Q: The target is a DUF2489 domain-containing protein from Burkholderiales, and the binder is a nanobody.

Target sequence: MNEREMTERRRLVELAHAMLDGKLSFLEGAVQVHAIKNRLIGIAERDPDFDAFLTIMSETDHLPLEAQRLLWAPEALARLEPEFKRTEEWAKSFAPQACRKLIARFDTVGGESDDA

Starting nanobody: QVQLAESGGGLVQPGGSLRLSCSASGGLSPDYVIGWYRQAPGKQRELVASILIASERFTNYADSVKGRFTISRDNVEKRVYLEMNNLKPEDTAVYYCNADGPRGDYWGQGTQVTVSS

Structure prediction before any mutation:
């Protein structure tokens, strides 16, 4: 496993922890998890440990996230806030388990960090 | 727009088994979390079990039913089941199916489960 792959795996685990700790929303986290998935080697298109995040991302592509929110009028954002909260509540019913599965799969401690 | 139908309720003796079924008029969208809730007289409605349709490995159970109840889906028949084993009098309640989606949820009318000698 190369240095880039190890860095992506570490960041994936970091994102999962941030979502579990409430420091990152599941909506934002799903987008970032998906981006990392696309940079990892050997992950199937329909990978069961990533499917939950793909589900979240596909249902929220119409909502402005983080930097995109700066492009929207405050009144428009305020009208969307109930939908943000409702969608986050929906994601919370399953995404914590998905985060724990990512951590279990990708958290490498000691023996698998090899320079190739 | 989504209409949910529950079936499988009834009267059963303690220690018995029942299987509840939930179906949706428009089918079960992959984005739904299907949940079984129950409400006993004088108590608040509580979650019993839930399953993400997109990936059946994502299930939740109330502590009071773990090991006795199993939630599952059948995508061919477009149904979600709650298999209830080793039923106890405290399981007596109206059981409701809920389809929880990103934009809102839908509730069934409920089915009575009574556990009594």
């Amino acid at each position: 496993m190369n240095e880039r792959e190890m860095t992506e795996r570490r960041r994936l685990v970091e994102l999962a922890h941030a979502m579990l700790d409430g420091k990152l929303s599941f909506l934002e986290g799903a987008v970032q998890v998906h981006a990392i998935k696309n940079r990892l080697i050997g992950i199937a298109e329909r990978d069961p440990d990533f499917d939950a995040f793909l589900t979240i991302m596909s249902e929220t592509d119409h909502l402005p996230l983080e930097a995109q929110r700066l492009l929207w009028a405050p009144e428009a954002l305020a009208r969307l806030e109930p939908e943000f909260k409702r969608t986050e509540e929906w994601a919370k019913s399953f995404a914590p388990q998905a985060c724990r599965k990512l951590i279990a799969r990708f958290d490498t401690v000691g023996g698998e960090s090899d320079d190739a | 727009q989504v209409q949910l139908a529950e079936s499988g309720g009834g009267l059963v003796q303690p220690g018995g088994s029942l299987r509840l079924s939930c179906s949706a008029s428009g089918g079960l969208s992959p984005d739904y979390v299907i949940g079984w809730y129950r409400q006993a007289p004088g108590k608040q409605r509580e979650l019993v079990a839930s399953i993400l349709i997109a990936s059946e490995r994502f299930t939740n159970y109330a502590d009071s039913v773990k090991g006795r109840f199993t939630i599952s889906r059948d995508n061919v028949e477009k149904r979600v089941y709650l298999e209830m084993n080793n039923l106890k009098p405290e399981d007596t309640a109206v059981y409701y199916c809920n389809a929880d989606g990103p934009r809102g949820d839908y509730w069934g009318q409920g089915t009575q489960v009574t556990v009594s000698s």

What is the site like?

A: It is a helical surface where the target's aromatic W90 and F94 lie among acidic D49 and E59 and basic R86 and K101. Numbering runs sequentially along each chain, not by an antibody scheme. Every structure and outcome here is a computed view of the interface rather than a laboratory measurement. The starting nanobody cannot be placed reliably on the target.

Q: Call the best design so far the parent. What does D to S at position 31, in CDR1, do?

A: It is predicted to be very helpful, and this design becomes the parent. S31 rests against target E59 and hydrogen-bonds to it, while its backbone bonds to target W90. Aspartate was plausibly repelled by E59.

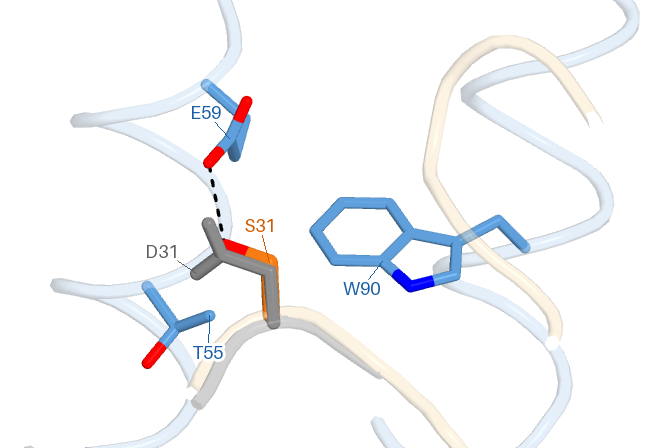
D to S at position 31, with the old side chain gray, the new one orange, and target T55, E59 and W90 blue. Throughout, dashed lines are the polar contacts of just the one model drawn; the discussion ignores those that don't recur across predictions.

Q: And L to I at position 52, in CDR2?

A: That is predicted to be very harmful. Leucine touches target A52 and F94, whereas isoleucine keeps only F94, and binder F58 picks up target P48 and D49. Branching nearer the backbone may spoil the fit.

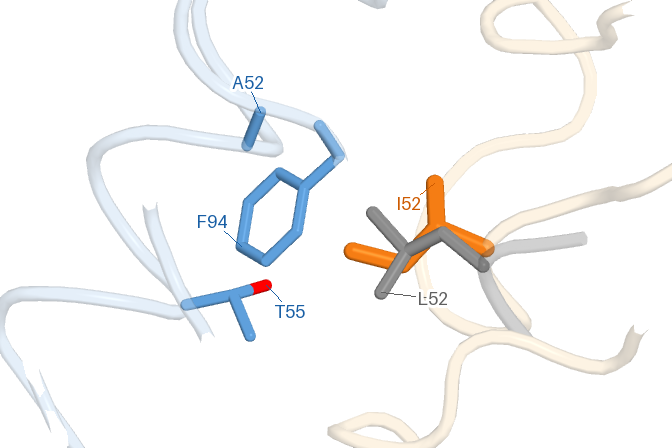
L to I at position 52, with target A52, T55 and F94.

Q: What about R to I at position 57, D to P at position 100 and P to A at position 102?

A: Together they are predicted to be very harmful, leaving no dependable placement. In the parent, R57 and D100 form salt bridges with target D49 and R86 respectively, and P102 lies against target E59 and W90. Any of these losses could matter.

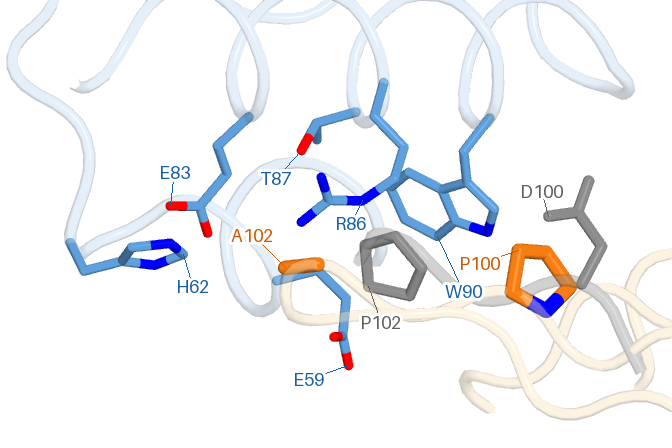
P to A at position 102 and D to P at position 100, with target E59, R86 and W90.

Q: What does P to L at position 102, in CDR3, do alone?

A: It too is predicted to be very harmful, and the pose becomes uncertain. Besides its packing, the proline makes backbone hydrogen bonds with target T87. Its compact ring may hold the loop in a shape leucine cannot.

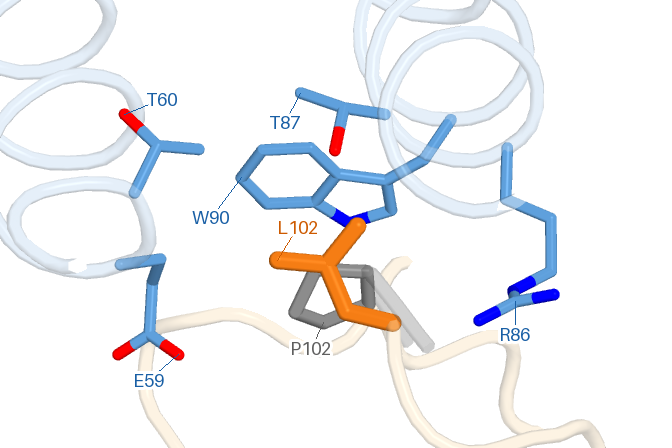
P to L at position 102, with target E59, T87 and W90.

Q: How about S to N at position 31, G to W at position 101 and R to Y at position 103?

A: This design is predicted to be very harmful, with no settled pose. It gives up the serine's hydroxyl and the arginine's salt bridge, both directed at target E59. It also adds bulk where binder G101's backbone bonds to target R86.

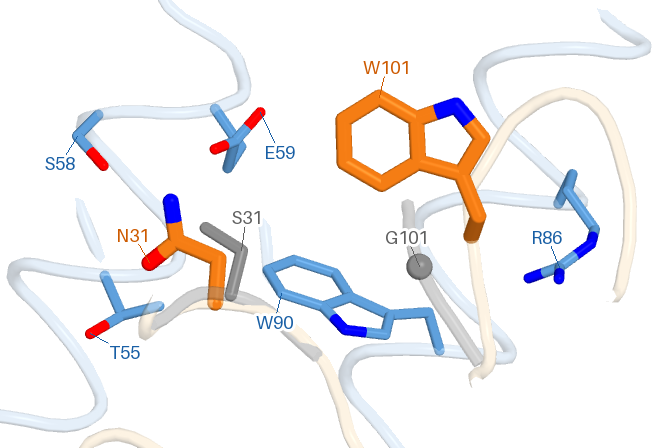
S to N at position 31 and G to W at position 101, laid onto the parent's pose, with target E59, R86 and W90.

Q: And F to T at position 58, R to Y at position 103 and G to W at position 104?

A: Very harmful is again the prediction, and no clear placement emerges. Threonine probably cannot cover target A52, Q97, A98 and K101 as F58 does. Losing R103's charge or crowding G104's backbone bond to target R86 could also contribute.

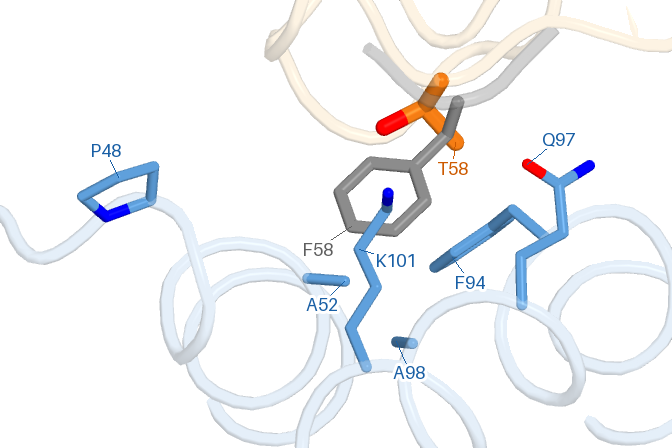
F to T at position 58, laid onto the parent's pose, with target A52, Q97, A98 and K101.

Q: What follows from R to T at position 57, D to E at position 100 and R to K at position 103?

A: The set is predicted to be very harmful. The salt bridges to target D49, R86 and E59 go, as does S31's bond to E59. T57 only grazes the target, E100 lies against target W90, and K103 pairs with target E83. Keeping a charge need not keep its partner.

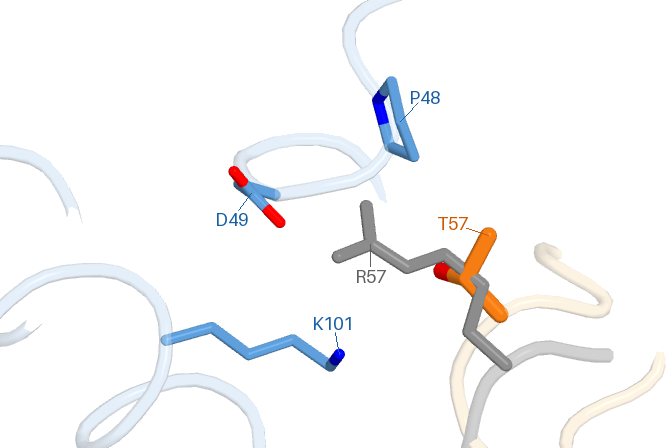
R to T at position 57, with target P48, D49 and K101.

Q: What about L to S at position 52?

A: Serine is predicted to be very harmful here. Small and polar, it makes no lasting contact where leucine meets target A52 and F94. Binder R57 also loses its bridge to target D49, suggesting that this packing steadies CDR2.

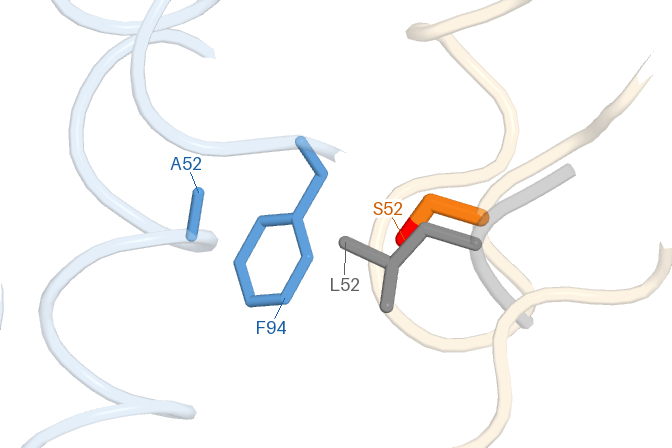
L to S at position 52, with target A52 and F94.

Q: And S to Y at position 31, G to N at position 101 and P to S at position 102?

A: These are predicted to be very harmful together, and the nanobody's position becomes unclear. Tyrosine may be too large beside target E59, and CDR3 may loosen without proline, but the effects cannot be separated.

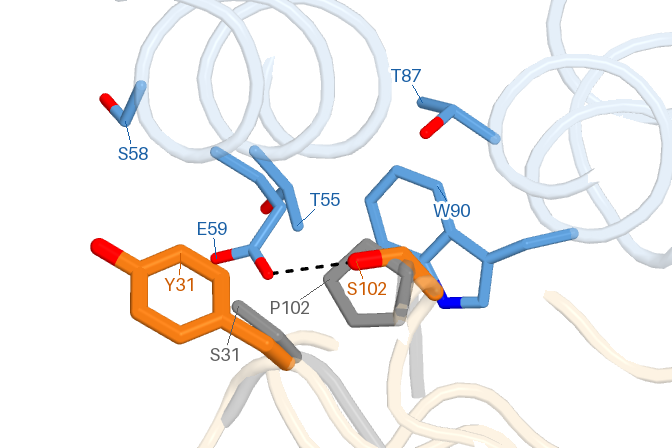
P to S at position 102 and S to Y at position 31, with target E59, T87 and W90.

Q: How do P to I at position 30, R to P at position 103 and G to I at position 104 fare?

A: They are predicted to be harmful. Target E59 loses both R103's salt bridge and P102's packing, while the isoleucines contribute little contact. New backbone bonds, from P103 to target R86 and D100 to target W90, apparently do not compensate.

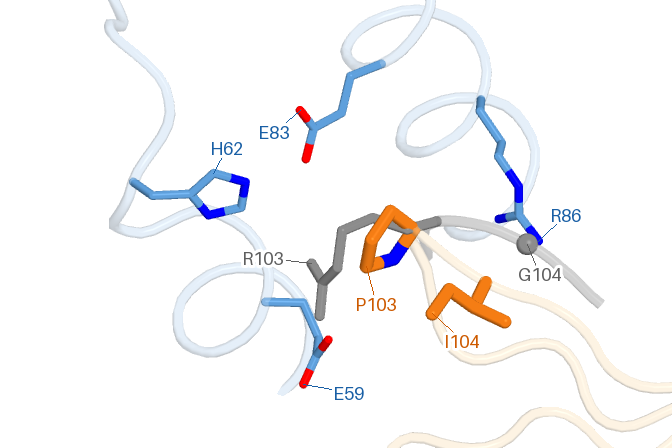
R to P at position 103 and G to I at position 104, with target E59, E83 and R86.

Q: What about G to S at position 101?

A: This is predicted to be helpful, and S101 joins S31 in the parent. The backbone bond to target R86 persists, while binder P102 trades a hydrogen bond to target T87 for packing. The contacts do not clearly explain the gain, though serine may restrain the loop.

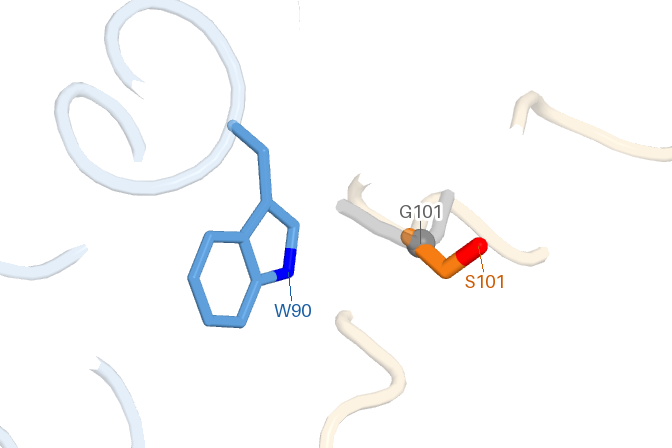
G to S at position 101, with target W90.

Q: And D to I at position 100?

A: The change is predicted to be harmful. Isoleucine meets target W90, but target R86 loses the salt bridge and its bonds to the backbones of binder S101 and G104. Nonpolar contact seems a poor exchange for that network.

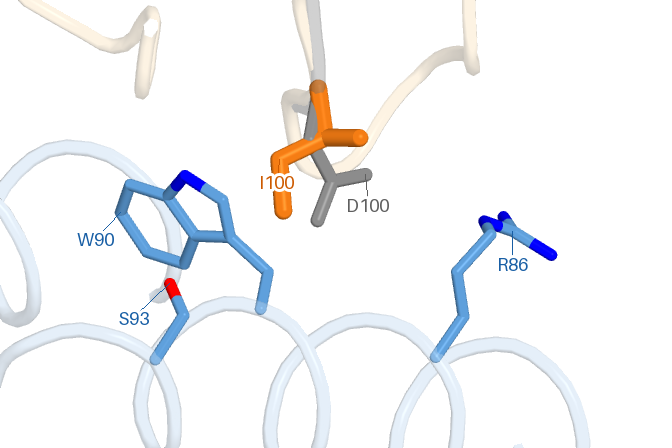
D to I at position 100, with target R86, W90 and S93.

Q: What does P to R at position 30 do?

A: It is predicted to be harmless, with no real gain, so the parent stays. Proline only brushes target T55, and arginine sits near the like-charged target R46 at no evident cost, perhaps because the position is peripheral.

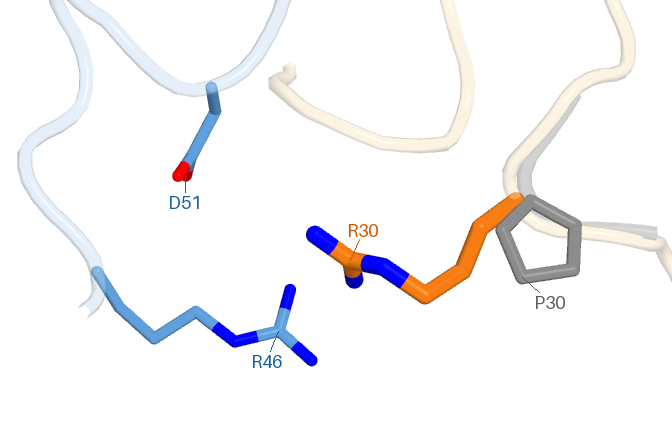
P to R at position 30, with target R46 and D51.

Q: How about S to F at position 101?

A: Phenylalanine is predicted to be harmless but no better, so serine is kept. Either residue bonds to target R86 through its backbone, which may explain why size matters little.

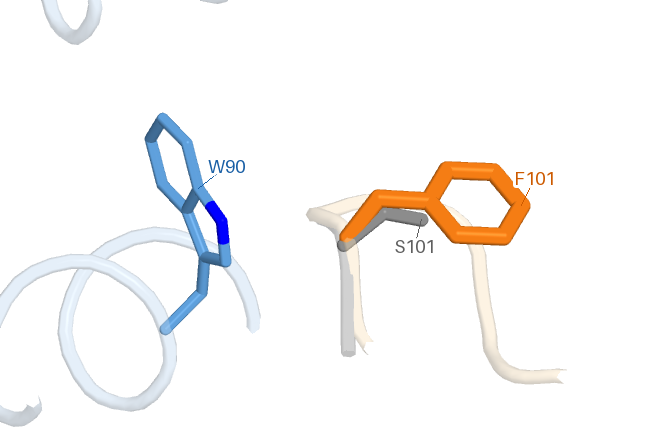
S to F at position 101, with target W90.

Q: And P to S at position 102, on its own?

A: That is predicted to be harmful. Serine still touches target E59 and W90 and even hydrogen-bonds to E59, but the packing with target T87 and binder R103's bridge to E59 disappear. The new bond may compete with that bridge.

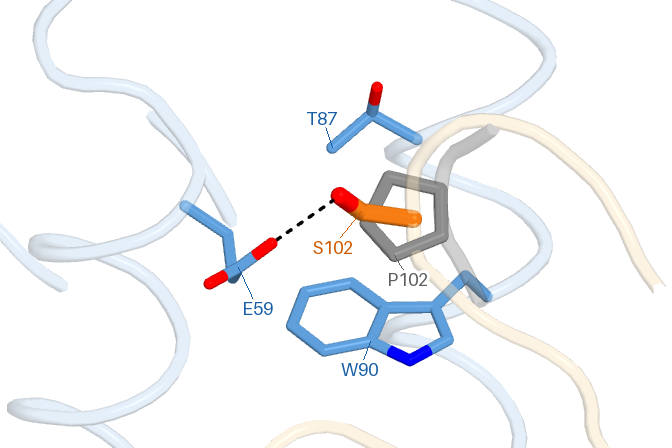
P to S at position 102, with target E59, T87 and W90.

Q: What about L to F at position 52, S to D at position 55 and F to L at position 58?

A: The combination is predicted to be helpful and is carried forward. F52 keeps target A52 and F94 and adds T55. L58 trades target A52 for F94 while keeping Q97, A98 and K101, and D55 merely skims target P48. Hydrogen bonds appear from binder R57 to target P48's backbone, N60 to target Q97, and P102's backbone to target R86. The fit around F94 may improve, but no single change can take the credit.

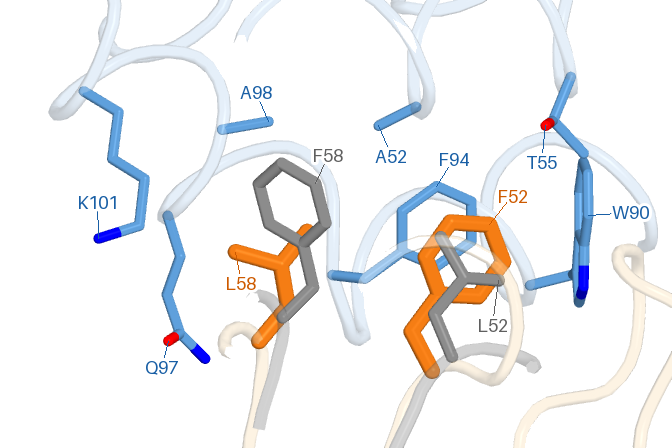
F to L at position 58 and L to F at position 52, with target A52, T55, F94, Q97, A98 and K101.

Q: Which design is best overall?

A: The one carrying S31, F52, D55, L58 and S101. It is predicted to be far better than the start, with a confidently modelled interface.

Final nanobody: QVQLAESGGGLVQPGGSLRLSCSASGGLSPSYVIGWYRQAPGKQRELVASIFIADERLTNYADSVKGRFTISRDNVEKRVYLEMNNLKPEDTAVYYCNADSPRGDYWGQGTQVTVSS

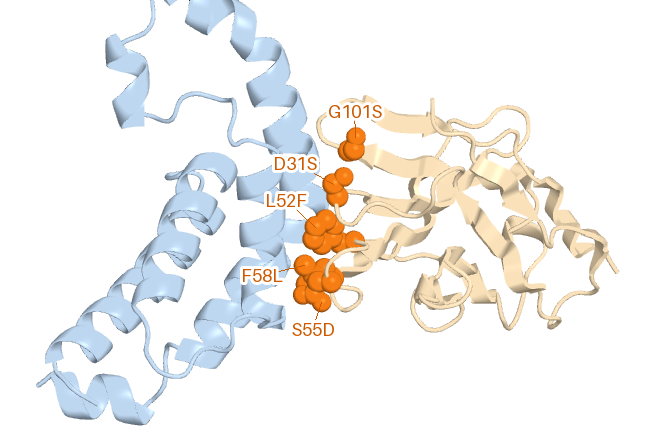
The whole final complex, with the target pale blue, the binder pale orange, and side chains that differ from the start as orange spheres.

Q: What does this target want from a binder?

A: The predictions favor hydrophobic cover for target F94, supplied by binder V33, F52 and L58, with framework N60 hydrogen-bonding nearby. Around target E59 they favor a small, uncharged serine at 31, proline at 102 and arginine at 103. Binder R57 pairs with target D49, although neither arginine is ever changed alone. Aspartate is preferred to isoleucine at 100, even though its salt bridge is not among the final contacts, and 101 accepts serine or phenylalanine.

They disfavor aspartate at 31, isoleucine or serine at 52, replacing the proline at 102, and combinations that abandon the salt bridges to target D49 and E59.